A phenylalanine near the C-terminus of the target, a DUF4468 domain-containing protein from unclassified Flavobacteriales, sits between the two helices of a 64-residue minibinder.

Target sequence: MKKLLYLSLITISLLLMACPYEGTVELSSYEESLKVDKKLVGEWVSFHEKGGREELLIEKAVKSVFKVSHNQFGENNKFEQKYNYRVYSTEIGEYDIFNIESPEGKYLYCKYGWTGKNEFYIQFIDADFVDKNFKADSVTTENFKSFVTENVNKEEMYGEKLEFYRKYSPEYEKVRMFMKKSGF

Starting binder: MSFFKFGSYKSPEARELHREKQSLLRIYARLDDDDPEDREIQEDALAQLKDVRRQFKELEKREQ

Here is the predicted structure of the unmutated complex.
């Protein structure tokens, strides 16, 4: 019965969070993505509770593609999971939308923005928004790109900002200590 | 594939708490430890972040 209790706690925590939309198509091919924001190369941290965090290593792979190594840490610096992704952009209006491709061929999509030299955020395309507003019998790059293009400026298409700090930057060190002092 | 679980919240209350947390982090990141006025802001920001943490925990319990 302890397994059921742990499952309940995990489920309750997930109820506070909406899921990013997980797709089966890229918005455009990576060959068409010729632009790389080189400022993204490096190590980045997004802070969670009690030493929990997301750590990214973003590297330039080939042409316009990032290789992203993502480590998740839980409470007390406990390593939990590692992911690897290919990430490449599709230009839509004034935004670059990242295709975040898993090894299994599934996709997340996000816009990003800079809040400082050592700080950027991402916002994932939200599953509830897509489910409510995207009506297609089958999803293709063409119809999904059209949908994203039509909605790219709508803030409700996106989830909340997830902010990353460049690892070992002055901002990172201050935020790390601030989170620690708060007990967060 | 849910490697970024913290960035979309269904509850309006959770979304506001997340925004408050992120705003406090950005403010704190730019404050100067050696400036007495900034240290006063740091102390206030710390109290606010502790309160945000408490509210997140309370919200999680109510959603059970």
């Amino acid at each position: 019965m302890k397994k059921l209790l742990y499952l309940s706690l995990i489920t309750i925590s997930l109820l506070l969070m909406a899921c990013p939309y997980e797709g089966t198509v890229e918005l455009s091919s990576y060959e068409e993505s010729l632009k790389v924001d080189k400022k993204l190369v490096g190590e980045w941290v997004s802070f969670h509770e009690k030493g929990g965090r997301e750590e990214l290593l973003i590297e330039k792979a080939v042409k316009s593609v990032f290789k992203v190594s993502h480590n998740q840490f839980g409470e007390n610096n406990k390593f939990e999971q590692k992911y690897n992704y290919r990430v490449y952009s599709t230009e839509i209006g004034e935004y670059d939308i990242f295709n975040i491709e898993s090894p299994e061929g599934k996709y997340l999509y996000c816009k990003y923005g800079w809040t400082g030299k050592n700080e950027f955020y991402i916002q994932f395309i939200d599953a509830d928004f897509v489910d409510k507003n995207f009506k297609a019998d089958s999803v293709t790059t063409e119809n999904f790109k059209s949908f994203v293009t039509e909605n790219v400026n709508k803030e409700e298409m996106y989830g909340e900002k997830l902010e990353f700090y460049r690892k070992y930057s002055p901002e990172y060190e201050k935020v790390r200590m601030f989170m620690k002092k708060s007990g967060f | 594939m849910s490697f970024f679980k913290f960035g979309s919240y269904k509850s309006p209350e959770a979304r506001e708490l997340h925004r408050e947390k992120q705003s406090l982090l950005r403010i704190y990141a730019r404050l100067d430890d050696d400036d007495p006025e900034d240290r006063e802001i740091q102390e206030d920001a710390l109290a606010q972040l502790k309160d945000v943490r408490r509210q997140f925990k309370e919200l999680e319990k109510r959603e059970q």

That residue is target F178. Binder helix 1 also runs past the target's acidic E119, E160 and E163, helix 2 reaches target F184, and the binder's N-terminal loop lies against a largely aromatic patch. Every complex here is modeled, and every binding outcome is predicted from those models rather than measured.

## Design 1: L25K, L46E, E63D

Binder L25, in helix 1, touches target V175, F178 and M179. In helix 2, L46 touches target F178, K181 and S182, and E63 touches target L16. Predicted binding is greatly reduced, and the start remains the running best. No reliable pose emerges, plausibly because charges suit the nonpolar surface around F178 poorly.

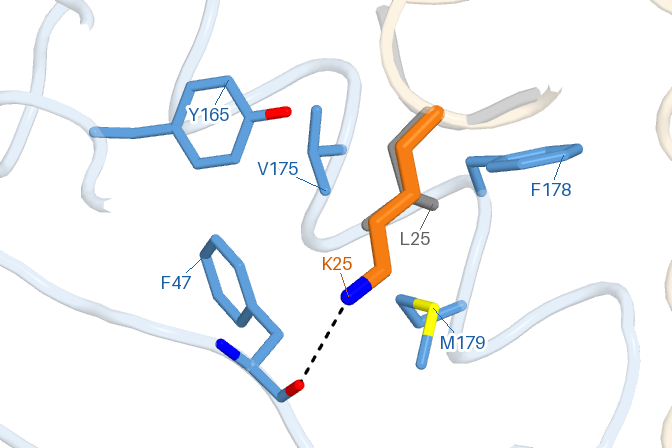
L25K beside target V175, F178 and M179, with the old side chain gray, the new one orange and target residues blue. Dashes in these pictures mark polar contacts in a single prediction; only those that persist from model to model count as bonds in the text.

## Design 2: F6L, E63Q

Binder F6, in the N-terminal loop, rests on target M17 and H48, and E63 on target L16. Predicted binding is essentially unchanged, and neither edit is kept. L6 meets target P20 instead, while Q63 only grazes target L15. Neither original side chain seems essential.

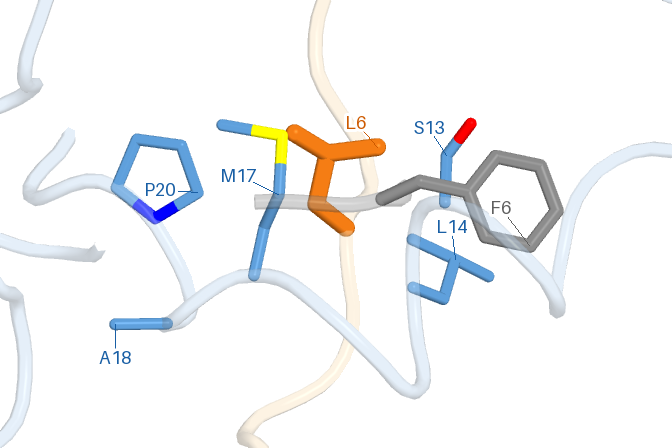
F6L near target M17, A18 and P20, with the old binder laid onto the new pose.

## Design 3: A29V, A45V

Binder A29, in helix 1, touches target E171, and A45, in helix 2, touches target F178. The design comes out far behind in the prediction and is dropped. The binder cannot be placed with confidence. A branched valine may crowd the interface or strain a helix, but the pair does not reveal at which position.

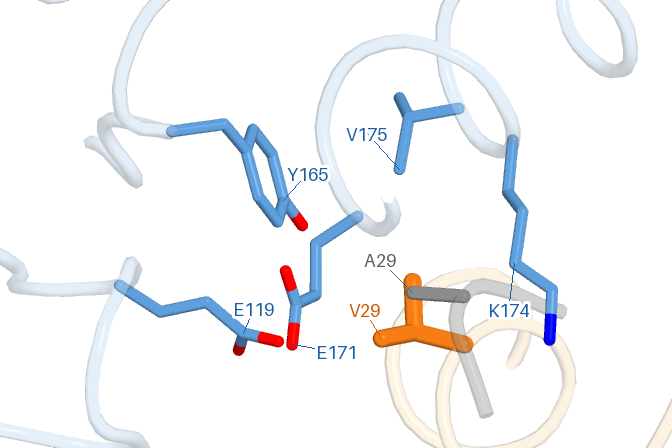
A29V beside target E171, K174 and V175.

## Design 4: A29E, D33G

Binder A29 lies against target E171, while D33, in the loop between the helices, forms a salt bridge with target K174. The pair is predicted to be harmful and is not kept. The pose shifts, E29 sits close to target E119 and E171, and G33 makes no steady contact. Repulsion between acids and the lost bridge could both contribute.

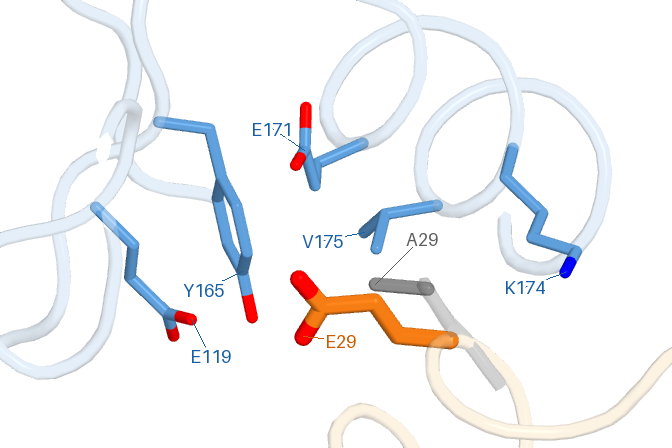
A29E among target E119, E171 and K174.

## Design 5: F4V, Y28M

Binder F4, in the N-terminal loop, nestles against target L56, H70 and F124. Y28, in helix 1, lies on target K174 and F178. By the model, this design is less likely to bind, so both rings stay. V4 touches target P20 and F124 but misses L56 and H70, and M28 keeps only target F178. The smaller side chains probably cover these surfaces less well.

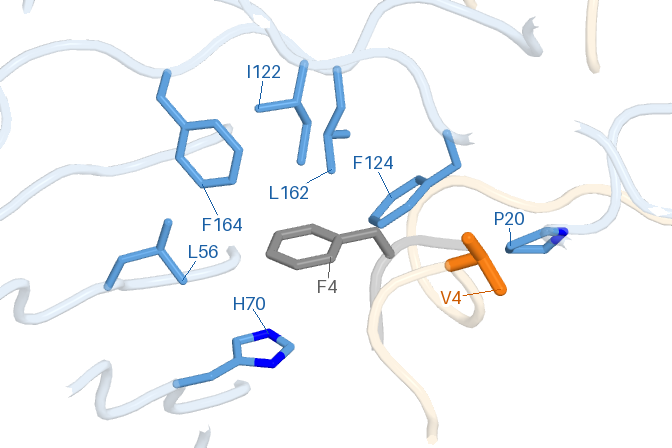
F4V with target P20, L56, H70 and F124.

## Design 6: F3P, F6G

In the binder's N-terminal loop, F3 touches target H70, Y83, Y85 and L108, and F6 touches target M17 and H48. Predicted binding is improved, and this becomes the running best. The P3 backbone hydrogen-bonds to target Q72, while G6 makes little contact. Binder K5 now lies on target H48 and makes a backbone hydrogen bond to target E54. Rigid proline and flexible glycine may together let the loop settle into a better path.

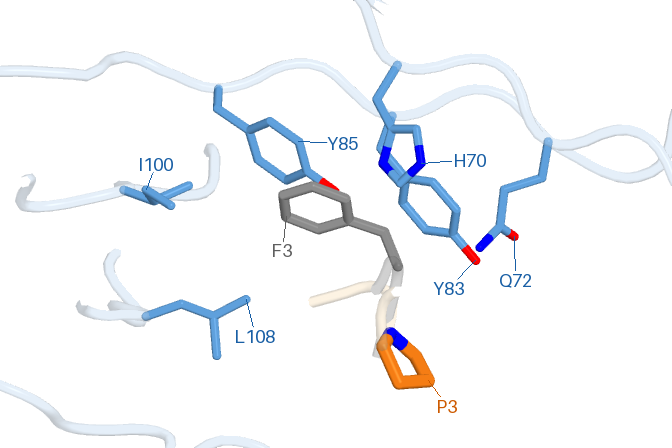
F3P beside target H70, Q72, Y83 and Y85.

## Design 7: K50R, R53P

In binder helix 2, K50 touches target S182, while R53 lies on target G183 and F184 and hydrogen-bonds to the G183 backbone. The edits are predicted to be very harmful and are discarded. The model finds no convincing arrangement. Proline lacks a backbone NH and may break the helix, although its effect is not isolated.

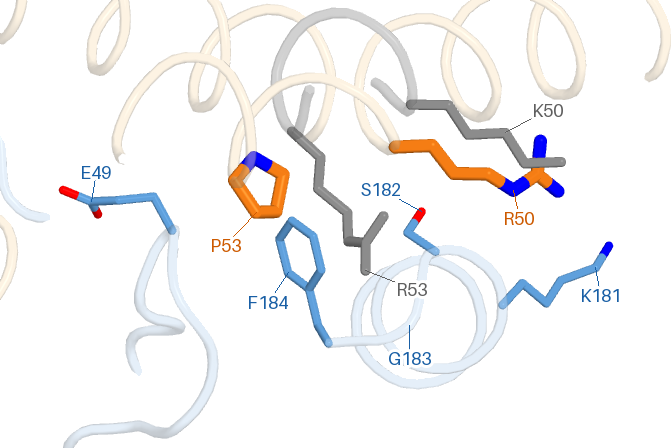
R53P and K50R near target S182, G183 and F184.

## Design 8: K21M, R53K

Binder K21, in helix 1, hydrogen-bonds to the target F47 backbone and touches target F184. Binder R53 holds target G183 and F184. The design comes out ahead in the prediction, and both edits carry forward. M21 tucks against target F47, H48, E49 and M179, while K53 preserves the arginine's contacts. Binder Y9 and H18 gain hydrogen bonds to target E49. Methionine may suit this partly nonpolar niche, though either edit could contribute.

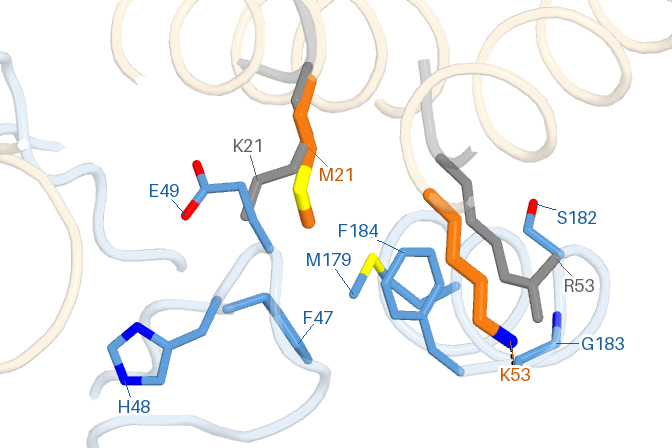
K21M and R53K with target F47, H48, M179, G183 and F184.

## Design 9: G7L, H18F, A29V

Binder G7, in the N-terminal loop, just brushes target E160 and L162. In helix 1, H18 touches target E49 and E160 and hydrogen-bonds to E49 and the K161 backbone, while A29 touches target E171. The model rates this design more likely to bind, making it the running best. L7 reaches target F124, F18 lies on target H48 and L162, and V29 spans target E171 and V175. Added nonpolar packing may outweigh the lost hydrogen bonds. Since valine is tolerated at 29 here, design 3 may have suffered from A45V or from its different background.

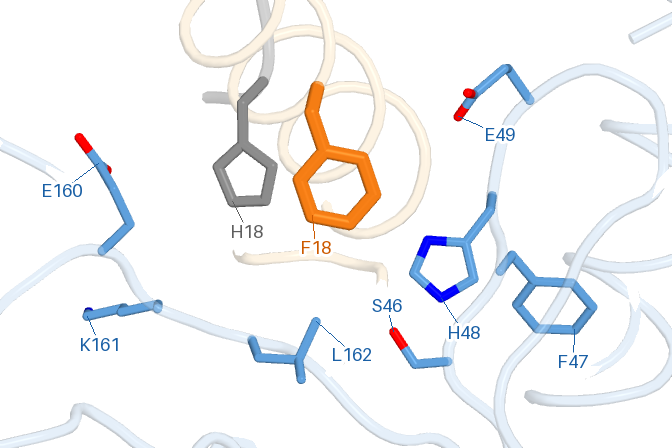
H18F among target H48, E49, E160 and L162.

## Design 10: P3L, R15T, V52D

Binder P3 now touches target Y83 and L108 besides bonding to Q72. R15, in helix 1, touches target A18, and V52, in helix 2, touches target F184. Predicted binding is sharply reduced, and the running best stands. With no trustworthy pose, the cause is uncertain, but a loosened loop and an acid facing F184 are both candidates.

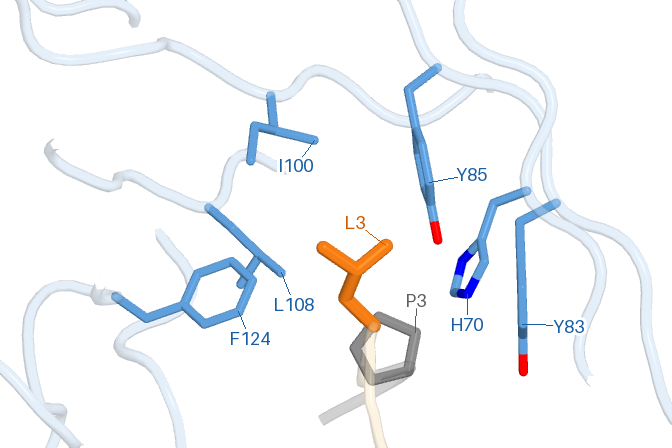
P3L near target Y83, Y85 and L108.

## Design 11: K5E, V29R

Binder K5 touches target H48, E54 and Q72, bonds through its backbone to E54, and forms a salt bridge with target E80. V29 rests on target E171 and V175. The design falls far behind in the prediction and is set aside. The pose shifts, and although R29 pairs with target E119, E5 merely skims target C19 and binder L7 leaves target F124. Reversing a charge beside the target's acids probably unseats the loop, and arginine may also be too bulky.

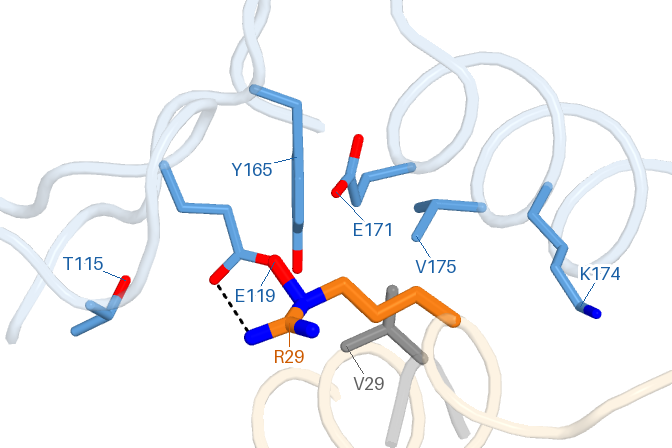
V29R with target E119, E171 and V175.

## Design 12: P12E, L25I, F56R

In binder helix 1, P12 has no steady contact, while L25 sits on target F47, V175, F178 and M179. F56, in helix 2, touches target E49 and F184. By the model, binding is much less likely, and no edit is kept. E12 stays free of the target, I25 trades target F47 for Y165, and R56 leaves target F184 while bridging to target E75. Binder G6 and Y9 lose their hydrogen bonds to the target. New charge pairs apparently do not compensate for the altered packing.

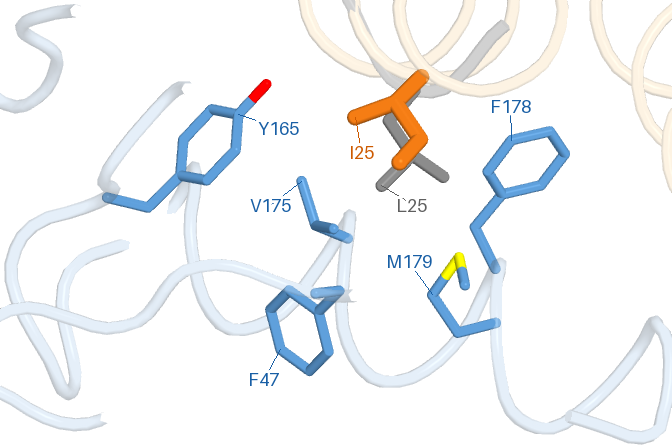
L25I among target F47, Y165, V175, F178 and M179.

## Design 13: V29F, V52L

Binder V29 contacts target E171 and V175, and V52 contacts target F184. The pair is predicted to be strongly harmful, so both valines stay. F29 additionally reaches target E119 and Y165, L52 hardly meets target F184, and binder M21 loses target H48. Larger side chains may disturb how the helices sit, but these contacts do not fully explain so large a drop.

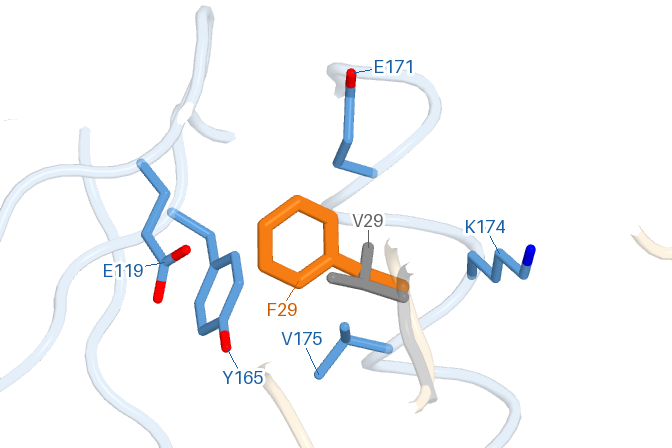
V29F beside target E119, Y165, E171 and V175.

## Design 14: K5T, V29I

Binder K5 engages target H48, E54, Q72 and E80, while V29 lies on target E171 and V175. Predicted binding is greatly reduced, and the running best is retained. I29 keeps the valine's partners, but T5 touches only target P20, and binder G6 loses its bond to target E54. As in design 11, the contacts point toward the missing lysine, though position 29 changes in both.

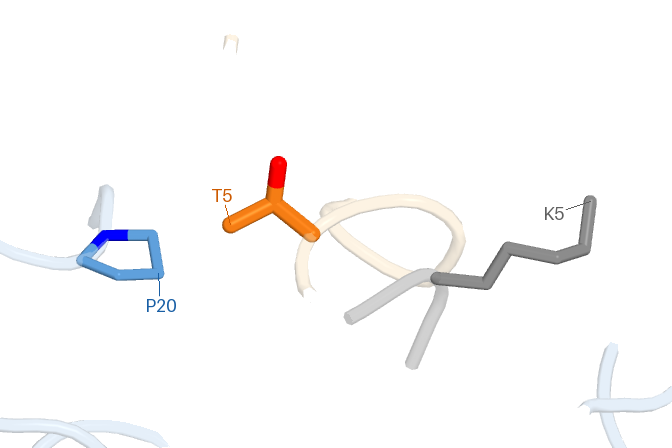
K5T near target P20, with the old binder laid onto the new pose.

## Design 15: S2D, R19E

Binder S2, in the N-terminal loop, touches target P20, and R19, in helix 1, forms a salt bridge with target E160. The design comes out far behind in the prediction and is not carried forward. D2 scarcely reaches P20, E19 faces the like charge of E160, and binder K5 loses target H48 and its backbone bond to target E54. Repulsion and a disturbed loop are both likely costs.

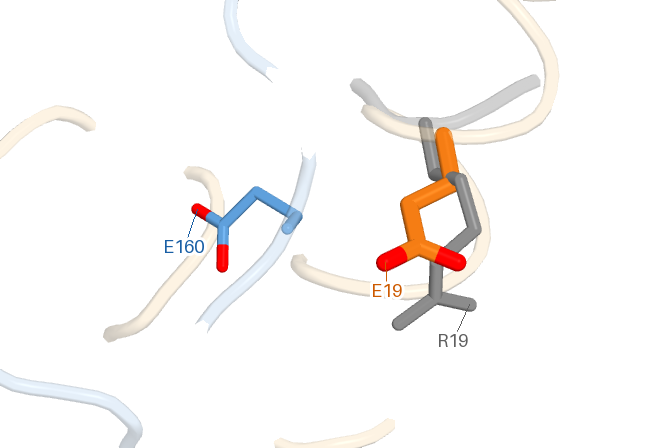
R19E beside target E160.

## The final design

Design 9 is the overall best, carrying F3P, F6G, G7L, H18F, K21M, A29V and R53K. Its predicted binding is greatly improved over the start, and its interface is modeled with confidence.

Final binder: MSPFKGLSYKSPEARELFREMQSLLRIYVRLDDDDPEDREIQEDALAQLKDVKRQFKELEKREQ

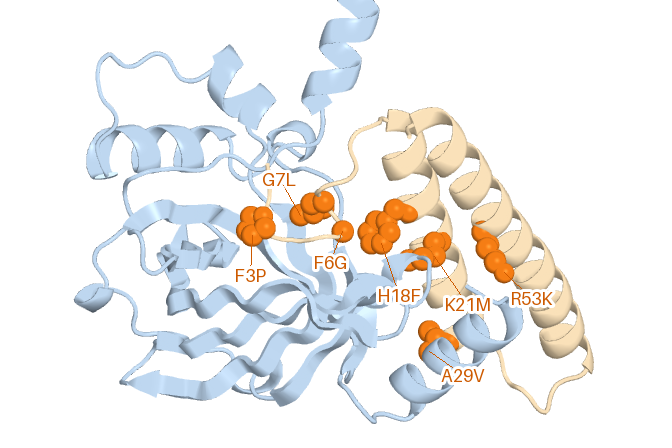
The whole final complex, with the target pale blue, the binder pale orange and side chains that differ from the start as orange spheres.

## What this target wants

Edits always come in groups here, so preferences at single positions are inferences. The predictions favor a nonpolar core over target V175, F178, M179 and F184, supplied by binder L25, Y28, A45, L46, L49, V52 and F56. Binder F18 and M21 extend that surface toward target H48, and position 29 fares best with a compact valine or alanine.

In the binder's N-terminal loop, they favor proline at 3, an aromatic ring at 4, lysine at 5 near target E54 and E80, glycine at 6 and leucine at 7. Around the rim, they favor complementary charges: binder R19, R26 and R30 opposite target E160, E163 and E119, and binder D33 opposite target K174.

The predictions argue against charges in the nonpolar core, acids at binder positions 5, 19 or 29, side chains larger than valine at 29 or 52, and proline within helix 2.